Q: What is the target, and where on it is the site?

A: It is the antitoxin component of a toxin-antitoxin system from Cyanophyceae, the cyanobacteria. The site spans helices and loops in the C-terminal half of the sequence.

Q: Here is the target sequence: MANKKYQSIKEIAQRFDLDKTDVKHLFGISESTQFRYEKQNPILKDAVVDRLERFNRITKLALELFEDEVETKRWLSTPKTALSGETPLMALATDAGAKKVEAMLYRAEYGMFG

The starting binder is this nanobody: EVQLVESGGGLVQPGGSLRLSCAASGFSVSDGGVSWVRQAPGKGLEWIGRIGKKGDTKYNPSLKSLVTISRDNSKNTLYLQMNSLRAEDTATYYCAKMDPEKLFQDSGDGAHYWGQGTTVTVSS

The two are predicted to dock like this:
Amino acid sequence: MANKKYQSIKEIAQRFDLDKTDVKHLFGISESTQFRYEKQNPILKDAVVDRLERFNRITKLALELFEDEVETKRWLSTPKTALSGETPLMALATDAGAKKVEAMLYRAEYGMFG
Amino acid sequence: EVQLVESGGGLVQPGGSLRLSCAASGFSVSDGGVSWVRQAPGKGLEWIGRIGKKGDTKYNPSLKSLVTISRDNSKNTLYLQMNSLRAEDTATYYCAKMDPEKLFQDSGDGAHYWGQGTTVTVSS
Repeated sequence: MANKKYQSIKEIAQRFDLDKTDVKHLFGISESTQFRYEKQNPILKDAVVDRLERFNRITKLALELFEDEVETKRWLSTPKTALSGETPLMALATDAGAKKVEAMLYRAEYGMFG
Repeated sequence: EVQLVESGGGLVQPGGSLRLSCAASGFSVSDGGVSWVRQAPGKGLEWIGRIGKKGDTKYNPSLKSLVTISRDNSKNTLYLQMNSLRAEDTATYYCAKMDPEKLFQDSGDGAHYWGQGTTVTVSS
């Protein structure tokens, strides 16, 4: 339950090479708001924190599976037919997409029936 | 060709201990990405744990106090040590190797190579 500031979004954007359009899509922060937040580094609203925590939880699962940041980022950025052509990274913008990505990662790690 | 061969299963009394082996070929166990999984009769697969590249282990929380995963790189073999065995631990035990390239396929299904399994029976 730590207070999360906009700096947390900046760090994720840098790590996963997210542009302003991606940040808007994933976290619901308009580009104009992003501009102000860059200067103010405010405490994030609860809804944004929820999206951030979901993003972090699922990307952590991927990092633990691949044990290689480069391969993890490549997988997250590769369109999947199981996601109707969306990348796993962009699918994290919604709870439904995140559940699908999480299921894919669990299947890969836990060895679902063939 | 990746192959995994489990051994060491058998009949054991409740409260007993058993060490299972997983002999690997076609890859080095030091590469990580190898897990132990079990399937009790009539049940689905239950993930036990895995060992990573750095030798770090991750366990199913419900089994963590009962199991230890280790490896011997010189023998290219993983081990599953099980202690304080109970009747509910009766299962076929498998090791599985994750293939990162198969995860780039559309669904990620079939991302593991599986062994044939070794059966552990804990009789009360």

How should I read the results?

A: Every structure, and every gain, loss or tie, is estimated by computation rather than measured. Each round tests a binder substitution against the baseline, the best design so far. Numbering runs sequentially along each chain, without an antibody scheme.

Q: Round 1 is G33->D, in CDR1. What happens?

A: The starting design has no reliable placement on the target, so the partners of G33 are unknown. The variant scores below the baseline and is dropped. It is also unplaced, leaving open whether charge, bulk or lost flexibility matters.

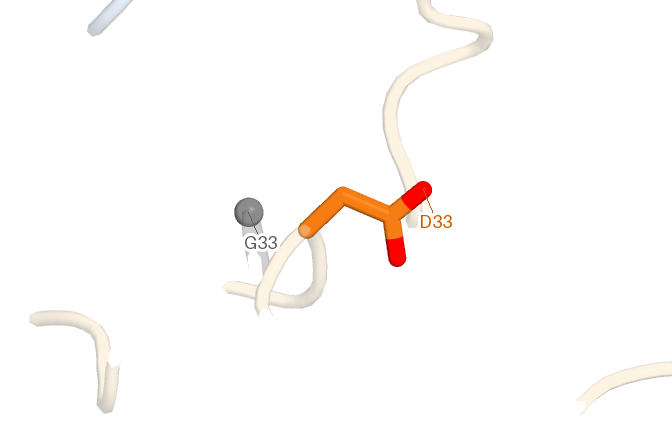
G33->D, with the old side chain gray and the new one orange; target residues, blue in these close-ups, are too distant to appear here. Only one of the repeated predictions is pictured each time, with dashes for its possible hydrogen bonds; the text counts only contacts that most of the models share.

Q: Round 2 is L103->K, in CDR3.

A: L103 has no assignable contacts. The substitution is predicted to be harmful, and the pose stays uncertain. Perhaps this position needs a nonpolar side chain.

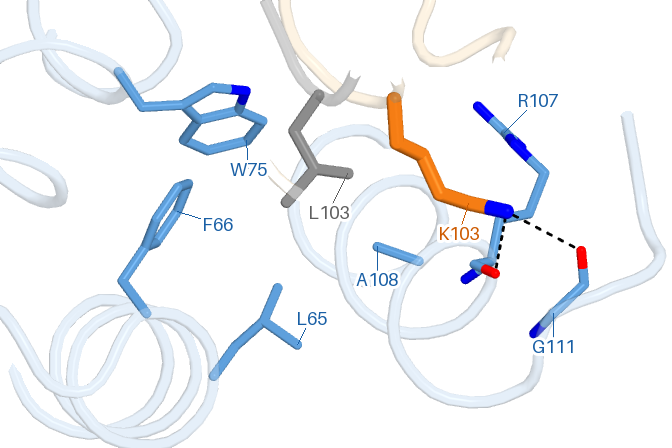
L103->K, with target residues including L65, F66, W75 and A108.

Q: What about D109->Y, also in CDR3, in round 3?

A: What D109 touches is unclear. The variant scores about level with the baseline and is not kept. An aromatic ring in place of the acid does not settle the pose.

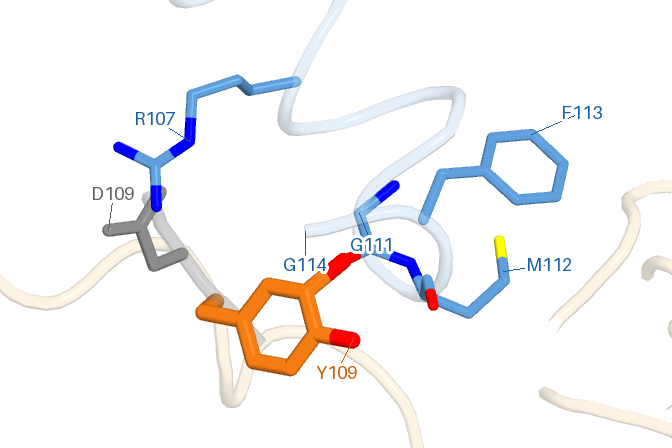
D109->Y, with target residues including R107, M112 and F113.

Q: Round 4 stays in CDR3 with H112->Y.

A: H112 has no dependable partner. The exchange of rings is predicted to be harmless, but brings no gain or defined interface, so histidine stays.

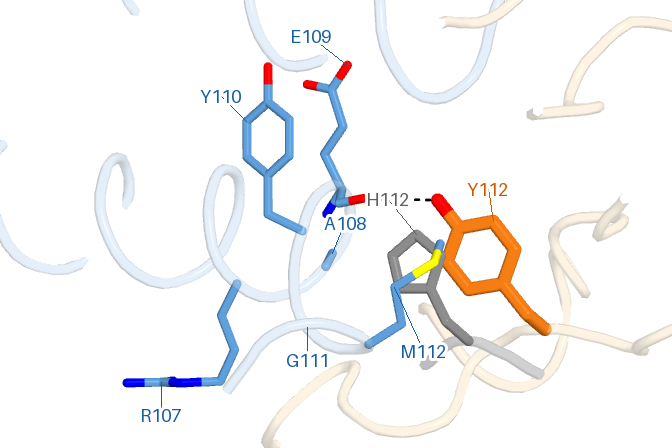
H112->Y, with target residues R107 through M112.

Q: And D109->G in round 5?

A: The aspartate's surroundings remain unknown. The model finds little difference, and the baseline stands. Glycine yields no clear pose, though the tie suggests the acid is dispensable.

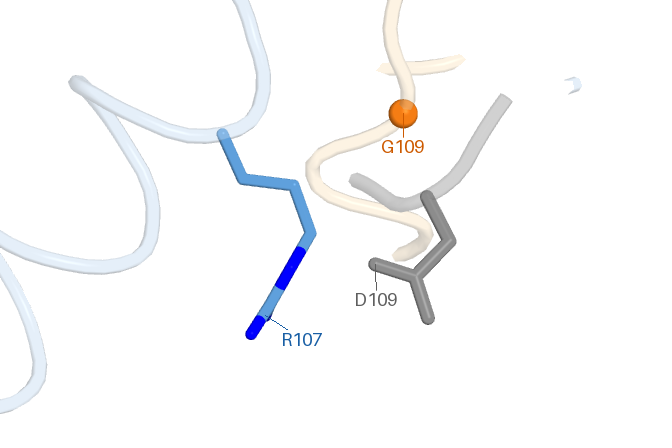
D109->G, with target R107.

Q: Round 6 is G32->N, in CDR1.

A: G32 cannot be located against the target. The variant ties in silico and is set aside. The asparagine makes no lasting target contact, which may be why it matters little.

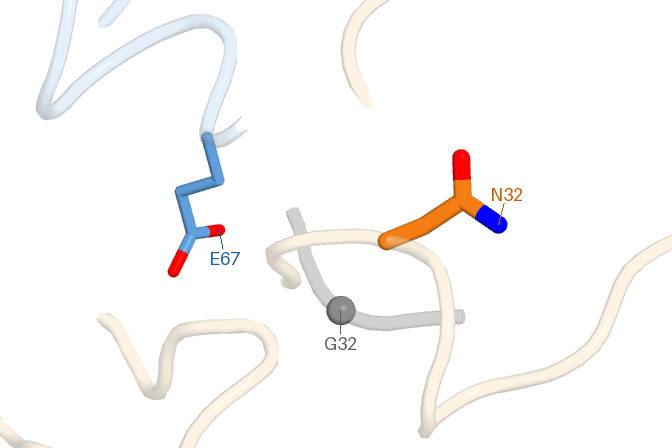
G32->N, with target E67.

Q: How does M98->D, in CDR3, fare in round 7?

A: The methionine's contacts are unresolved. By the model, the variant is less likely to bind. No trustworthy pose emerges, but a short, charged side chain may be a poor substitute for a longer hydrophobic one.

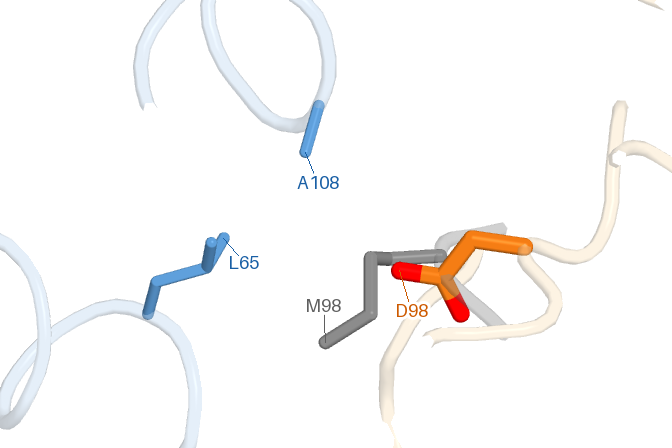
M98->D, with target L65 and A108.

Q: Round 8 is L103->G.

A: L103 still has no known partners. Glycine underperforms in silico, with the complex again undefined. Since lysine also loses, the leucine's hydrophobic bulk probably contributes something.

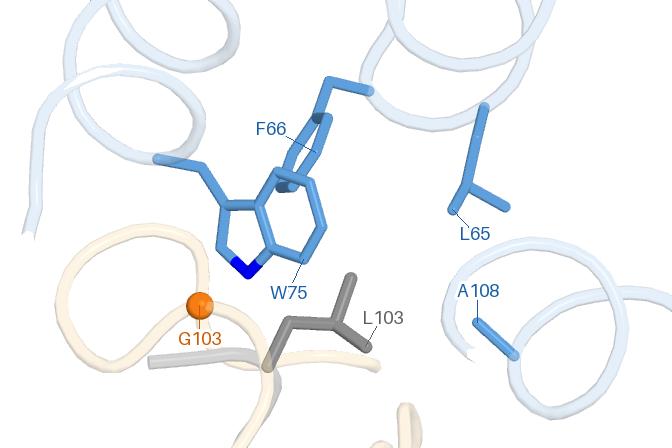
L103->G, with target L65, F66, W75 and A108.

Q: What does D106->N, in CDR3, do in round 9?

A: No contacts can be trusted for D106. The substitution is predicted to be neutral and is not adopted. Turning the acid into a similarly sized amide leaves the placement just as doubtful.

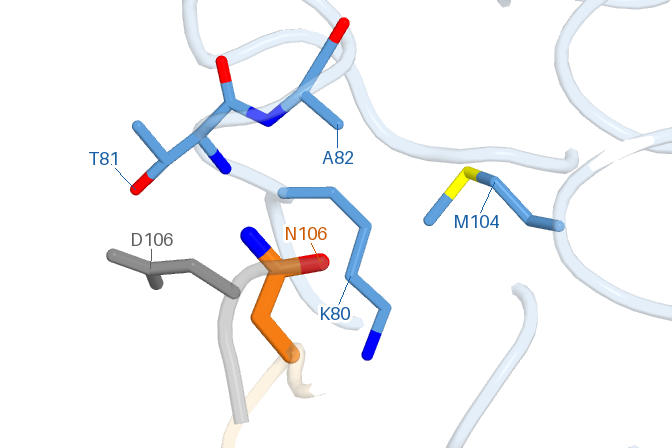
D106->N, with target K80, T81, A82 and M104.

Q: Round 10 changes its neighbour, S107->W.

A: The serine's partners are undetermined. The variant scores about the same, so serine remains. Tryptophan offers far more surface for packing, yet no firm pose follows.

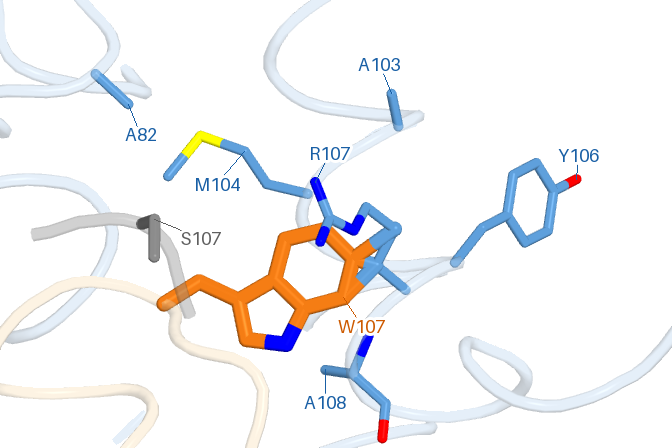
S107->W, with target residues including A82, M104, Y106 and R107.

Q: Round 11 moves to CDR2 with K58->R.

A: Where K58 meets the target is uncertain. Arginine is predicted to be harmless, but is not carried forward. Its contacts are equally unclear; retaining the positive charge may explain the tie.

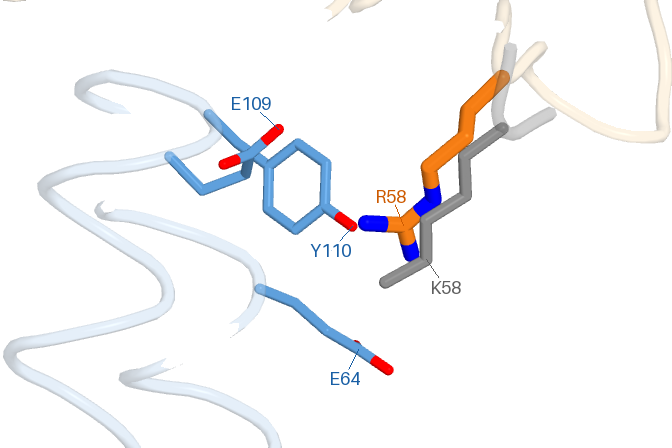
K58->R, with target E64, E109 and Y110.

Q: And R50->N, in the same loop, in round 12?

A: R50 has no established contacts. This variant scores below the baseline. Asparagine gives up both reach and positive charge, and without a dependable pose either could be responsible.

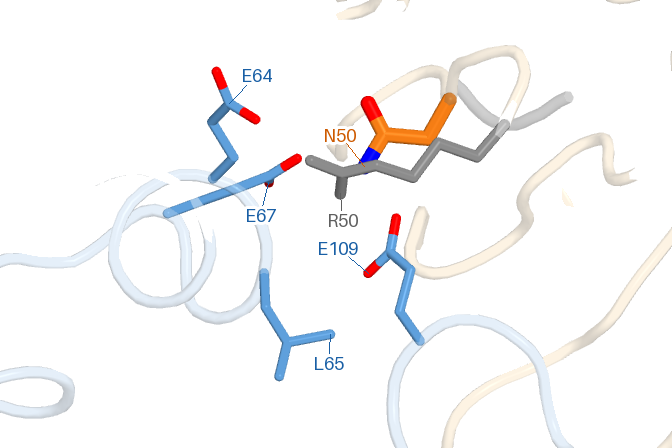
R50->N, with target E64, L65, E67 and E109.

Q: Round 13 is D109->L.

A: D109 remains unplaced in the baseline. The result is another computed tie, and aspartate stays. The leucine only grazes target M112. With tyrosine, glycine and leucine all neutral, this position seems to contribute little.

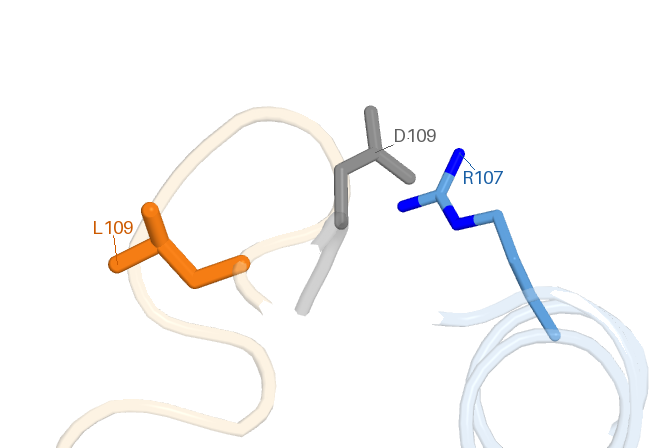
D109->L, with target R107.

Q: What about K58->S in round 14?

A: The lysine's partners are still unresolved. Serine is predicted to be harmful and gives no clear pose. Given that arginine is tolerated, a long, positive side chain appears useful here.

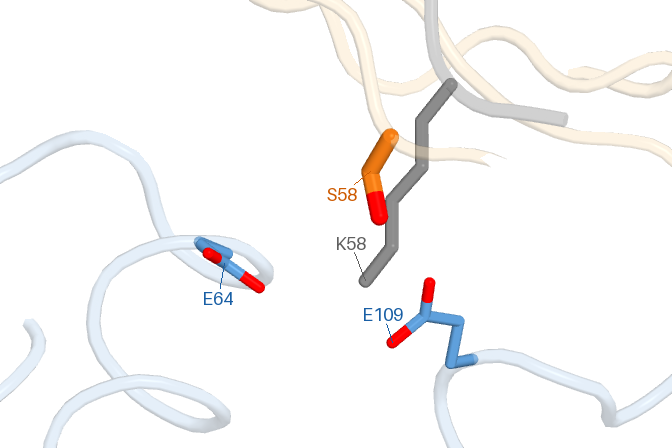
K58->S, with target E64 and E109.

Q: Round 15 is M98->F.

A: The baseline is still the starting design, where M98 has no defined contacts. The modelled interface improves, and this variant becomes the baseline.

A pose can now be read, with F98 resting against target L65 and F66. A rigid aromatic ring probably covers this hydrophobic patch better than flexible methionine does. That also fits the loss with aspartate, whose charge would be costly to bury there.

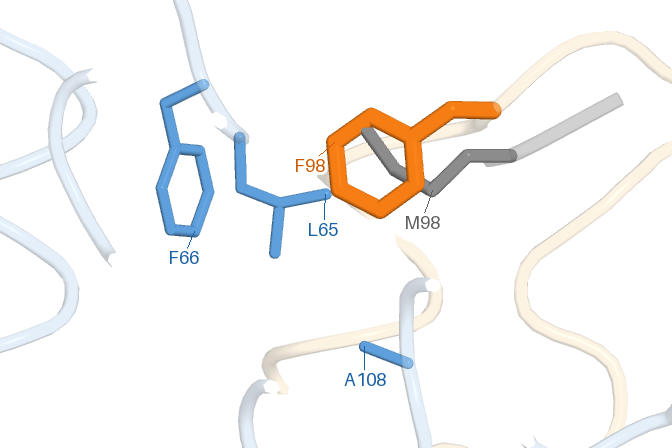
M98->F, with target L65, F66 and A108.

Q: What happens with G33->H in round 16?

A: In the new baseline, the backbone of G33 hydrogen-bonds to target E67. Histidine scores about level and is not kept.

It preserves that bond, lies against target L65 and E67, and hydrogen-bonds to the L65 backbone. Meanwhile, binder R50 loses its own packing and hydrogen bond with L65. The histidine may simply take over contacts that another residue already supplies.

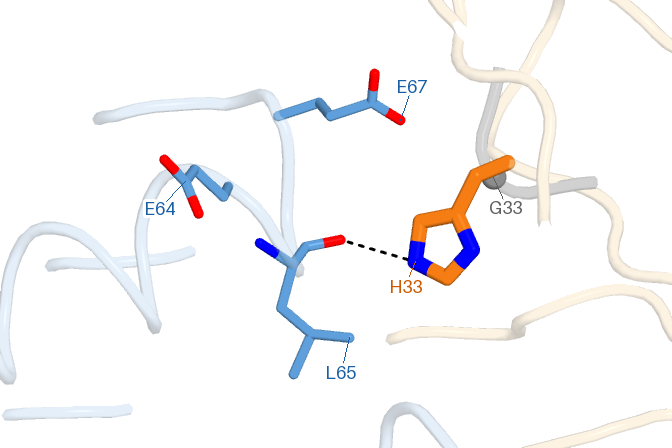
G33->H, with target E64, L65 and E67.

Q: Round 17 is F104->I, in CDR3.

A: F104 sits against target R74, W75 and T78. The variant outperforms the baseline in silico by a wide margin and replaces it.

I104 keeps R74 and W75, leaves T78, reaches target F66 and E71, and hydrogen-bonds through its backbone to target K80. Binder L103 switches its backbone hydrogen bond from W75 to K80, and binder K58 gains a salt bridge with target E109. Binder W47 loses contact with target F113, and binder D106 loses its bond to the target T81 backbone. The smaller, branched side chain may let the loop seat more snugly, adjusting the wider interface.

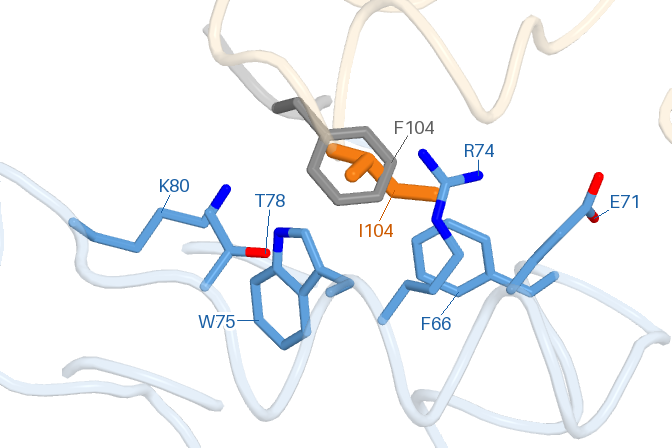
F104->I, with target F66, E71, R74, W75, T78 and K80.

Q: How does K58->D fare in round 18?

A: K58 has that salt bridge with target E109, plus a hydrogen bond to target Y110. The modelled interface deteriorates sharply, so lysine stays.

D58 loses both interactions and merely brushes Y110. Binder R50 also lets go of target L65, while binder W114 shifts from target F113 to M112. Aspartate is probably too short and is likely repelled by E109. The series fits this reading, although the baselines differ: a positive replacement ties, a neutral one loses, and a negative one loses heavily.

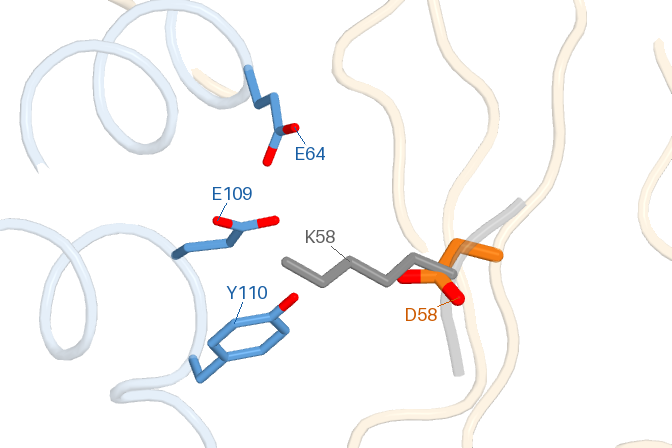
K58->D, with target E64, E109 and Y110.

Q: Round 19 is G33->I.

A: G33 offers only its backbone hydrogen bond to target E67. The substitution is predicted to be helpful and is carried forward.

I33 trades that bond for packing against E67. Binder K53 gains a hydrogen bond to the target F66 backbone and a salt bridge with target E71. Binder R50 loses its contacts with target L65, and binder L45 leaves target F113. Histidine also displaces R50 but does not recruit K53, so those new lysine contacts may make the difference. The nearby E67 could also explain the earlier loss with aspartate, through charge repulsion.

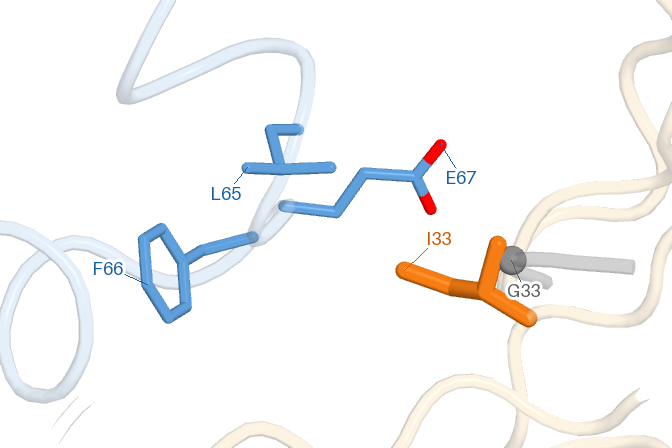
G33->I, with target L65, F66 and E67.

Q: Which design is best overall?

A: The one combining G33->I, M98->F and F104->I. It scores far above the start, and its interface is predicted with confidence.

Its sequence is: EVQLVESGGGLVQPGGSLRLSCAASGFSVSDGIVSWVRQAPGKGLEWIGRIGKKGDTKYNPSLKSLVTISRDNSKNTLYLQMNSLRAEDTATYYCAKFDPEKLIQDSGDGAHYWGQGTTVTVSS

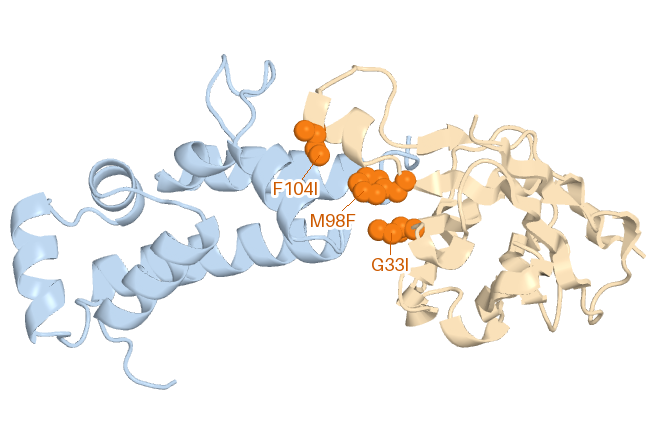
The whole final complex, with the target pale blue, the binder pale orange and the side chains that differ from the start as orange spheres.

Q: What does this target want from a binder?

A: The predictions favor a hydrophobic centre supplied by CDR3. That means an aromatic ring at 98 against target L65 and F66, leucine at 103 against target F66, W75 and A108, and a branched aliphatic side chain at 104 beside F66 and W75. The backbone at 103 and 104 bonds to target K80. Shape matters, since phenylalanine is preferred at 98 but isoleucine at 104.

Around that centre, they favor long, positive CDR2 side chains facing the target's glutamates: R50 with E67 and E109, K53 with E71, and K58 with E109. Isoleucine at binder position 33 adds packing against E67. Binder framework residues V37, L45 and W114 cover target M112, and W47 meets target Y110 and F113, though no round tests these positions or K53.

The predictions disfavor aspartate at 33, 58 or 98, lysine or glycine at 103, and short neutral replacements at 50 or 58. Positions 32, 106, 107, 109 and 112 tolerate the substitutions tried, but those ties come from a baseline with no settled pose and may not hold in the final complex.